Designing a minibinder against a bacterial pyrimidine/purine nucleoside phosphorylase

The surface covered on this bacterial pyrimidine/purine nucleoside phosphorylase is a set of strands and an adjoining loop, with exposed hydrophobic side chains among acidic ones. The binder is an 82-residue, largely helical protein. Every structure and binding outcome here is computed rather than measured.

Target sequence: MAFPEKLTSVAIKVAANVYFDGAVVSRSVELPDGAKKTLGFMQRGQYEFNTRQAELMDIVSGSVEVMIPGADGPIRAVGGESFHVPADVEFAITVNEPTDYVCSFLPD

Starting binder: QSFFALFRGYPVSDMYFLLYKAYELDKEAEEKGEEFDFSSFNPADYEYTEEEVEEAIEASRNSAKFKKFMRKFFKRRAKNRH

Backbone model:
């Protein structure tokens, strides 16, 4: 499912979220219905993250390979593709090229 | 201390090969009535090819025990947020 080209009427946290010495940067946004997302960019590299809530990762452009515990091998995603990450897990991600994404935090 | 600290800098595909090796050592220890000391596992001790990595990925897909091994370790070591 393709992600829409723009979000409208959103609240944007002015301070960026910065990880891995700037290799991963995102901005937190809140939609009018209270849904929370981050709009992020990852440089080529290997990263590790963990989740509190389950997440939907929409890849806007780029290429990633992801290890999520219990999955049937690595998950591969390019622009226009998406994947879910369960709540309360650590996951690893290989970013094969500069990658643009939207992370949606899913309710319990 | 993080499970991923041992694999810092390794691509995800290579991590599957290395974790499958760790799983095999854990299984061998269990067969001897011993507990596998994961902190003694050193990824740098292993050389492997792309073909061997793909074989390990395929083997991991066919192993419910490996998936259980993975879930056990990841669940206990989650720390970072993005």
């Amino acid at each position: 499912m393709a992600f829409p080209e723009k979000l409208t009427s959103v609240a944007i946290k002015v301070a960026a979220n910065v990880y891995f010495d700037g290799a991963v940067v995102s901005r937190s946004v809140e939609l009018p219905d209270g849904a929370k997302k981050t709009l992020g960019f990852m440089q080529r590299g290997q990263y590790e993250f963990n989740t509190r809530q389950a997440e939907l990762m929409d890849i806007v452009s780029g290429s990633v390979e992801v290890m999520i515990p219990g999955a049937d091998g690595p998950i591969r995603a390019v622009g226009g593709e998406s994947f879910h990450v369960p709540a309360d897990v650590e996951f690893a991600i290989t970013v094969n090229e500069p990658t643009d994404y939207v992370c949606s935090f899913l309710p319990d | 201390q993080s499970f991923f600290a041992l694999f810092r800098g390794y691509p995800v595909s290579d991590m599957y090969f290395l974790l499958y090796k760790a799983y095999e050592l854990d299984k061998e220890a269990e067969e001897k009535g011993e507990e596998f000391d994961f902190s003694s596992f050193n990824p740098a001790d292993y050389e492997y090819t792309e073909e061997e990595v793909e074989e390990a990925i395929e083997a991991s897909r066919n192993s419910a025990k490996f998936k259980k091994f993975m879930r056990k370790f990841f669940k206990r070591r989650a720390k970072n947020r993005h």

In the starting model, the binder's second helix lies over the target's Met67 and Pro74, its first helix meets the target's Glu48 and Glu90 to Ala92, and its fourth follows the target loop from Pro69 to Asp72. Each design makes replacements in the parent, meaning the best binder so far, and is compared with it.

1. The I57G variant is predicted to be a worse binder than the parent. Ile57, in the binder's third helix, rests against the target's Pro74, whereas the glycine variant cannot be placed reliably on the target. Glycine removes a hydrophobic side chain and tends to loosen helices, and either could matter. Ile57 stays.

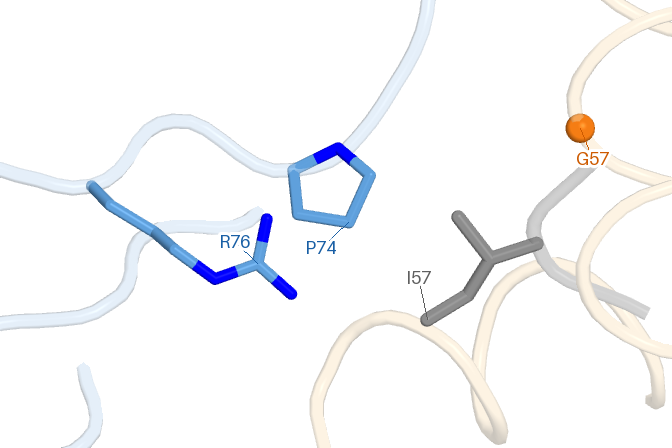
I57G beside the target's Pro74 and Arg76, with the old side chain gray, the new one orange and target residues blue. In every panel, a dashed line is a polar contact in that particular model; the text counts only contacts that most of the models share.

2. The S13E variant is predicted to bind more strongly. Ser13, in the second helix, only grazes the target's Glu65. The longer glutamate forms a salt bridge with the target's Arg76, which seems to outweigh having a like charge near Glu65. The binder's Gly9 and Tyr10 also gain backbone hydrogen bonds to the target's Gln46. This becomes the parent.

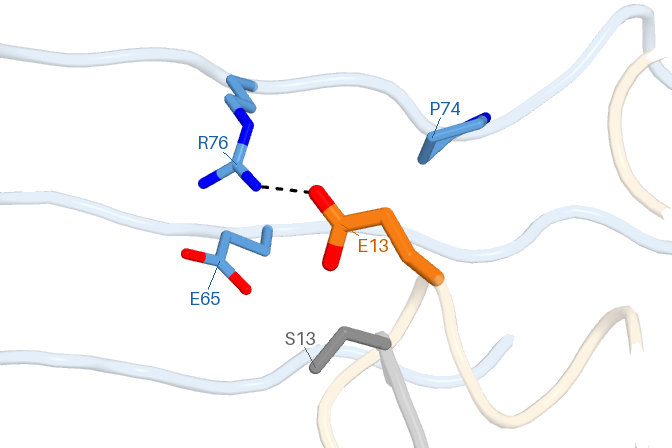
S13E with the target's Glu65, Pro74 and Arg76.

3. For R71Q, the prediction is a neutral change. Arg71, in the fourth helix, brushes the target's Pro69 and Gly70, and glutamine settles against Gly70. The positive charge appears to contribute little in this parent, which is retained.

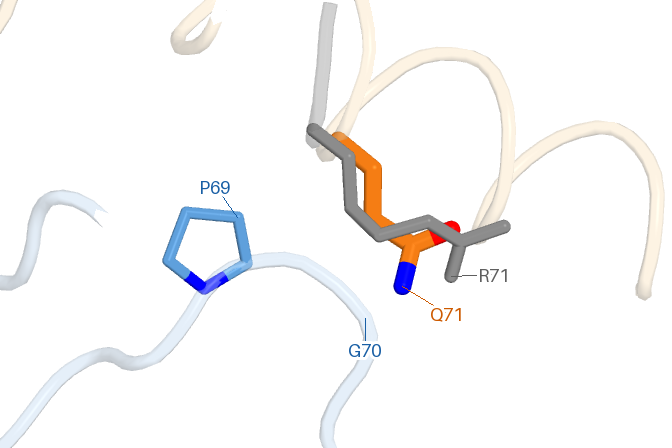
R71Q with the target's Pro69 and Gly70.

4. Swapping in Y16W/A44E is expected to give a stronger binder. Tyr16, in the second helix, lies against the target's Met67, Gly73 and Pro74 and hydrogen bonds to the Gly73 backbone. Tryptophan gives up that bond, but its broader ring also reaches Ala71. Loop position 44 has no lasting target contact with either side chain. Fuller coverage of the target loop is a plausible explanation, although the replacements are not tested separately. Both carry forward.

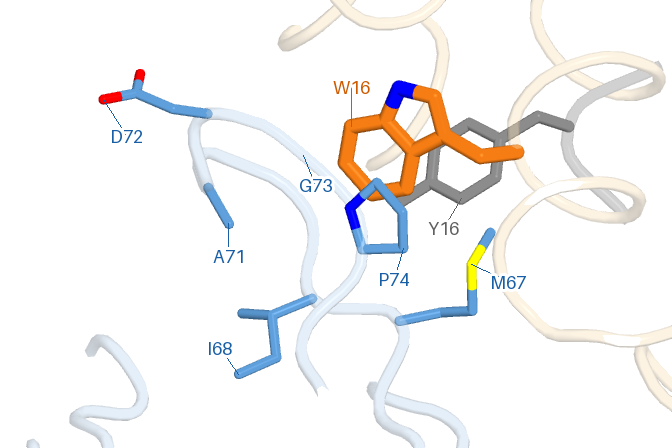
Y16W with the target's Met67 and the loop through Pro74.

5. The sequence containing E13G/R76Y is predicted to bind much more loosely. Gly13 loses the salt bridge to the target's Arg76. The binder's own Arg76, in its C-terminal tail, pairs with the target's Glu48 and hydrogen bonds through its backbone to Glu90, while tyrosine holds neither. The binder shifts position, and the loss cannot be assigned to one replacement. The parent stays.

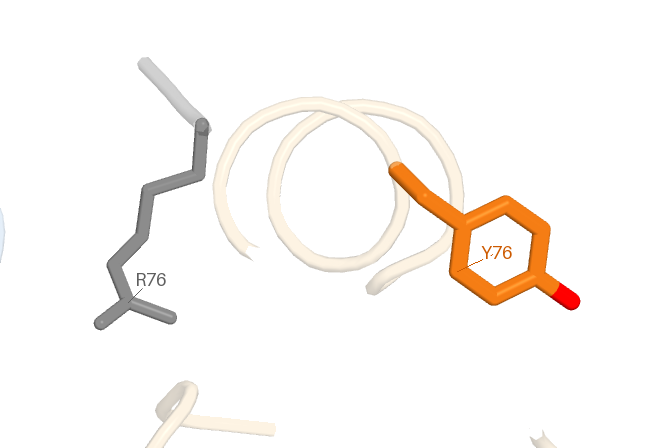
R76Y, with the old binder superimposed on the new pose and no target residue near enough to draw.

6. In the model, P11K/R76V leaves the complex about as stable as before. Proline and lysine at loop position 11 both merely skim the target's Glu65 and Arg76. Val76 loses the arginine's contacts with the target's Glu48 and Glu90, so these look dispensable, which points tentatively to Gly13 as the trouble in design 5. Neither replacement is kept.

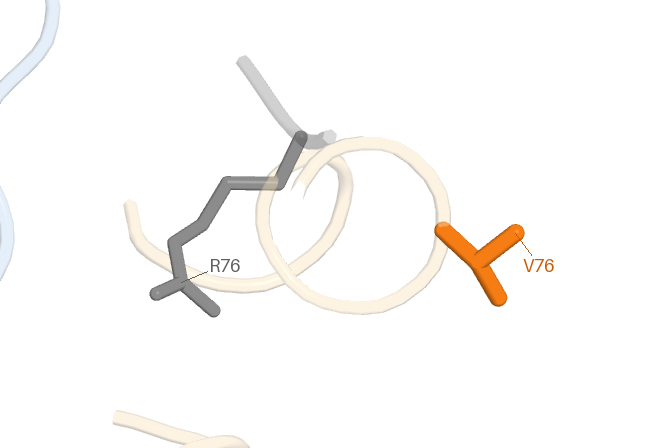
R76V, with the old binder superimposed on the new pose and no target residue within drawing range.

7. The W16Y/R81A variant comes out as a worse predicted binder than the parent. Tyr16 recovers its hydrogen bond to the target's Gly73 backbone but no longer reaches Ala71. Ala81, in the tail, drops only a faint contact with the target's Tyr19 and Phe49. The smaller ring is the likelier cause, though it is not isolated, and the parent stands.

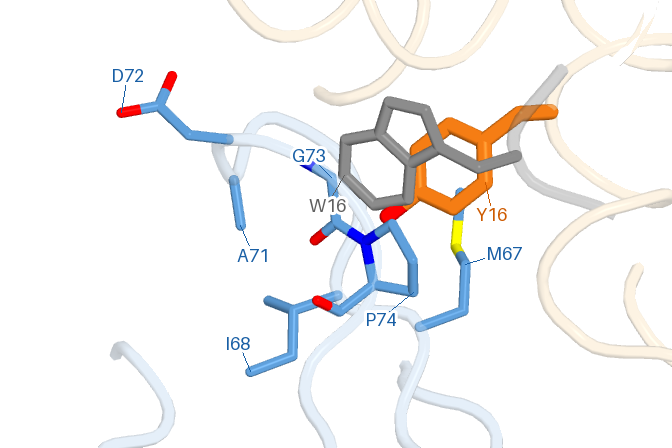
W16Y with the target's Met67, Ala71, Gly73 and Pro74.

8. The R76H/H82F variant is expected to bind about as strongly as the parent. His76 keeps the backbone hydrogen bond to the target's Glu90 but loses the Glu48 salt bridge. The terminal His82 hardly meets the target, whereas phenylalanine nestles among its Met42, Phe49, Met57, Phe91, Tyr101 and Cys103. Either the effects cancel or these tail contacts count for little. The pair is not adopted.

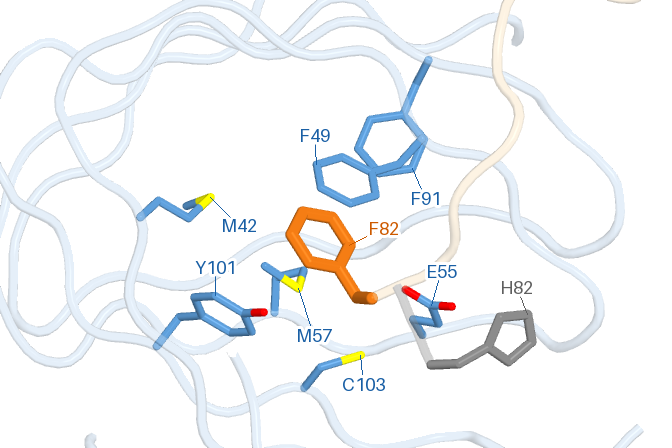
H82F with the target's Met42, Phe49, Met57, Phe91, Tyr101 and Cys103, the old binder superimposed on the new pose.

9. For F74L, the prediction is a setback. Phe74, just beyond the fourth helix, spans the target's Pro69 and Glu90 to Ala92. Leucine keeps Pro69 and makes a backbone hydrogen bond with Glu90, but loses the packing along that strand. The larger, flat ring seems to fill this space better and is retained.

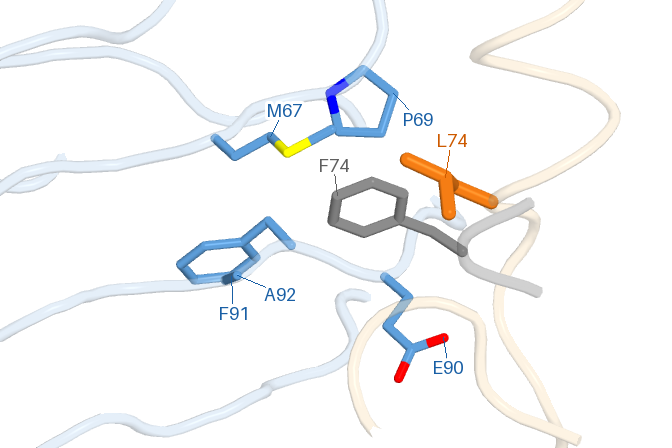
F74L with the target's Met67, Pro69 and Glu90 to Ala92.

10. Swapping in W16Y/N80L is expected to give a far weaker binder. Tyr16 again trades the target's Ala71 for the Gly73 hydrogen bond. Asn80, in the tail, lies against the target's Tyr19, Phe20 and Phe49, but leucine finds no stable contact, and the binder moves. The drop exceeds that in design 7, hinting that Asn80 also contributes. The parent stays.

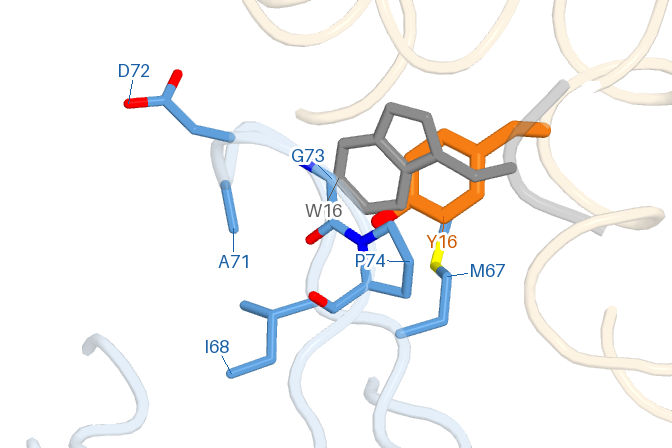
W16Y with the target's Met67 and Ala71 to Pro74.

11. The sequence containing W16L is predicted to bind much more loosely. Tryptophan covers the target's Met67, Ala71, Gly73 and Pro74, while leucine loses Ala71 and only grazes the rest. The pose changes, and the binder's Met15 leaves Met67 too. This single replacement suggests that hydrophobicity is insufficient without a broad ring. Trp16 stays.

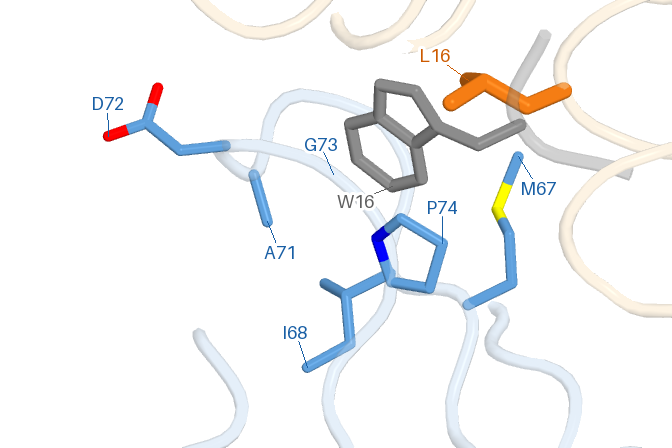
W16L with the target's Met67, Ala71, Gly73 and Pro74.

12. In the model, V12R greatly destabilizes the complex. Val12, in the second helix, fits against the target's Glu65, Met67, Pro74 and Arg76, with a backbone hydrogen bond to Glu65. Arginine loses that bond and the Met67 and Arg76 contacts, and forms no salt bridge with Glu65. The site apparently suits a compact nonpolar side chain, and valine is kept.

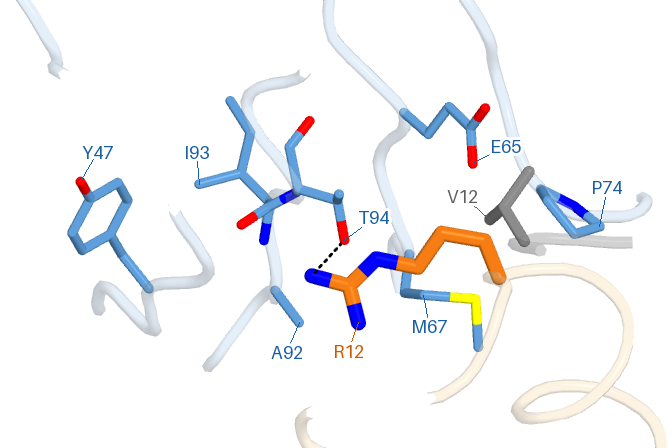
V12R with the target's Glu65, Met67, Pro74 and Ala92 to Thr94.

13. The F4Y variant is predicted to be a far better binder than the parent. Phe4, in the first helix, lies across the target's Gln46 to Glu48, Ala92 and Ile93. Tyrosine keeps Glu48 and Ala92, moves onto Met67, Glu90 and Phe91, and hydrogen bonds to the Glu90 backbone. Its hydroxyl plausibly fixes the ring in place, and the binder's Ser2 also regains a hydrogen bond to Glu90. This becomes the parent.

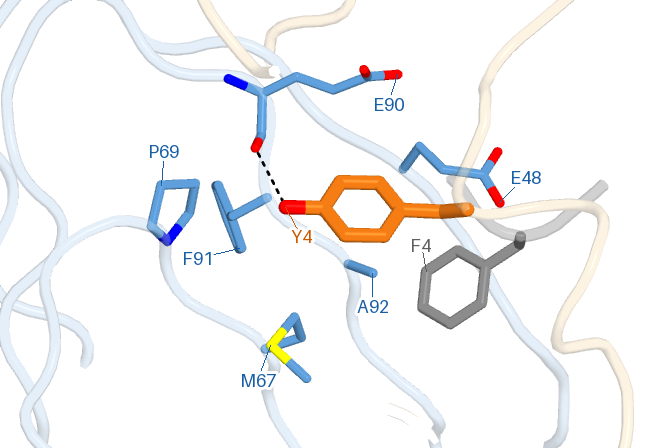
F4Y with the target's Glu48, Met67 and Glu90 to Ala92, the old binder superimposed on the new pose.

14. The K75T variant is predicted to bind much less strongly. Lys75, in the tail, only brushes the target's Asp88 to Glu90, and threonine only Asp88. These light contacts do not explain so large a loss. Charge attraction or tail conformation may be involved, as the binder's Arg77 loses its backbone hydrogen bond to the target's Asn50. Lys75 stays.

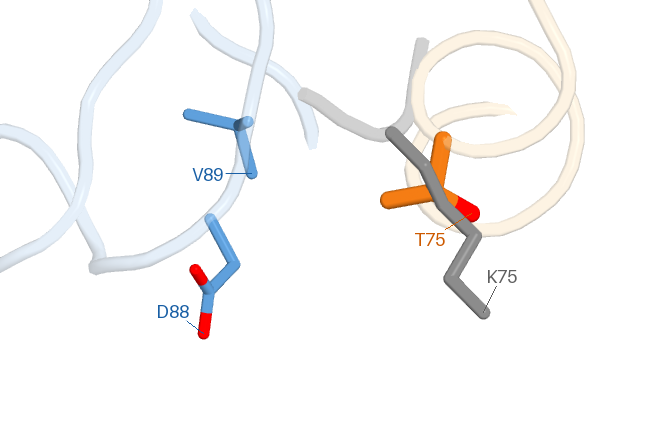
K75T with the target's Asp88 and Val89.

15. For R8W, the prediction is a large setback. Arg8, in the loop after the first helix, rests on the target's Gln46. Tryptophan extends to Tyr47, Glu48 and Ala92, but the binder's Ser2 switches its hydrogen bond from the target's Glu90 to Glu48. The bulky ring may disturb its neighbours more than it helps, and arginine remains.

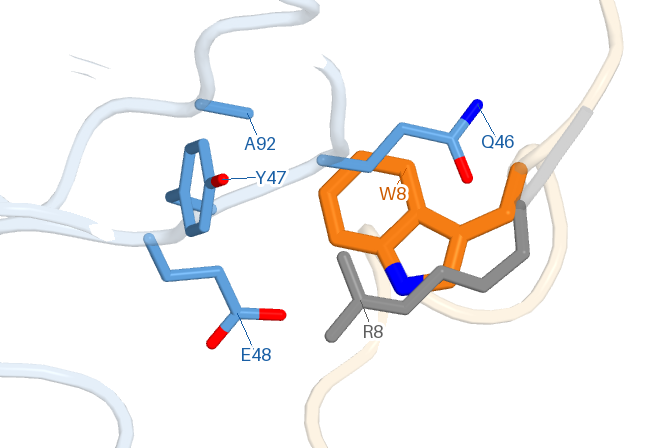
R8W with the target's Gln46, Tyr47, Glu48 and Ala92.

16. Swapping in Y4R is expected to give a far weaker binder. Arginine touches only the target's Gln46, giving up the tyrosine's packing around Met67 and Ala92 and its bond to the Glu90 backbone. Despite the nearby glutamates, the site seems to need a ring more than a positive charge. Tyr4 stays.

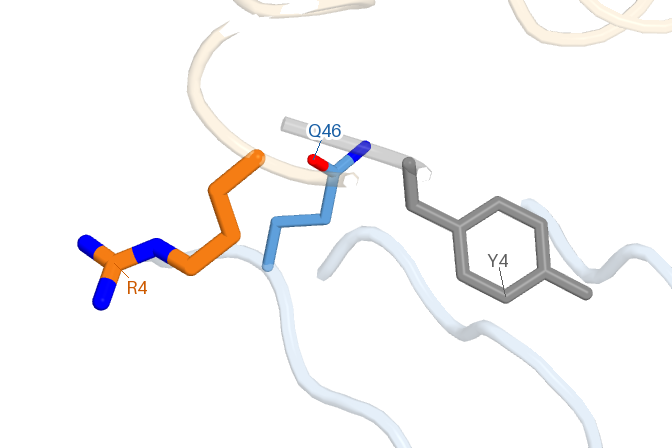
Y4R with the target's Gln46, the old binder superimposed on the new pose.

17. The sequence containing R8F is predicted to bind more loosely. Phenylalanine keeps the arginine's contact with the target's Gln46 and adds Glu48, while the binder's Trp16 loses the target's Asp72. As with tryptophan, extra contact brings no benefit, perhaps because a flexible cation better suits this polar, acidic edge. Arg8 is kept.

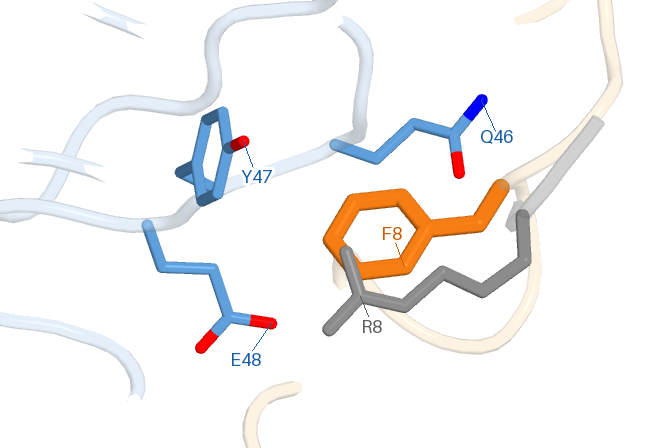
R8F with the target's Gln46, Tyr47 and Glu48.

18. In the model, G9Y greatly destabilizes the complex. Gly9, in the same loop, makes a backbone hydrogen bond to the target's Gln46, which tyrosine only skims. The binder shifts and its Tyr4 leaves the target's Met67. The loop may need a backbone conformation that glycine adopts most easily, and Gly9 stays.

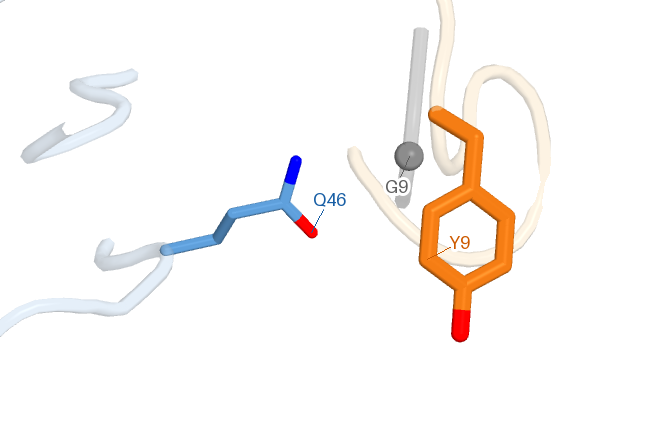
G9Y with the target's Gln46.

19. The R81K variant is predicted to be about as good a binder as the parent. Arg81 contacts the target's Tyr19 and Arg52, with a backbone hydrogen bond to Tyr19. Lysine keeps only the Tyr19 packing but escapes the like charge of Arg52, so the changes may balance. The parent is retained.

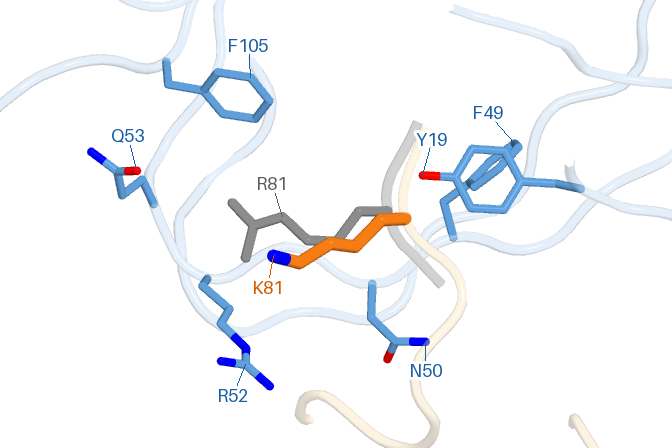
R81K with the target's Tyr19, Phe49, Asn50 and Arg52.

The best overall is design 13, carrying F4Y/S13E/Y16W/A44E. It is predicted to bind far better than the starting binder, with a confidently modelled interface.

Final binder: QSFYALFRGYPVEDMWFLLYKAYELDKEAEEKGEEFDFSSFNPEDYEYTEEEVEEAIEASRNSAKFKKFMRKFFKRRAKNRH

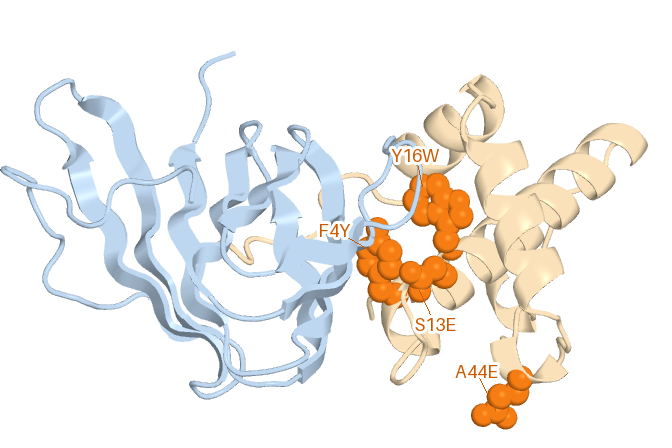
The final complex, with the target pale blue, the binder pale orange and side chains that differ from the start as orange spheres.

The predictions favor a binder that surrounds the target's Met67 with well-fitted side chains. Tyrosine at binder position 4 combines ring packing with a hydrogen bond to the target's Glu90 backbone, tryptophan at 16 covers the loop from Ala71 to Pro74, and a compact valine at 12 sits against Glu65 to Met67. The binder's Ile57 and Phe74 add hydrophobic support at the target's Pro74 and Pro69. Around this core, the models prefer glutamate at 13 to pair with the target's Arg76, arginine at 8, glycine at 9 and lysine at 75.

They disfavor arginine at 4 or 12, aromatic rings at 8 or 9, and smaller side chains at 16, 57 or 74. Positions 11, 71, 76, 81 and 82 tolerate at least some replacements, and added hydrophobic contact alone is no guarantee of better predicted binding.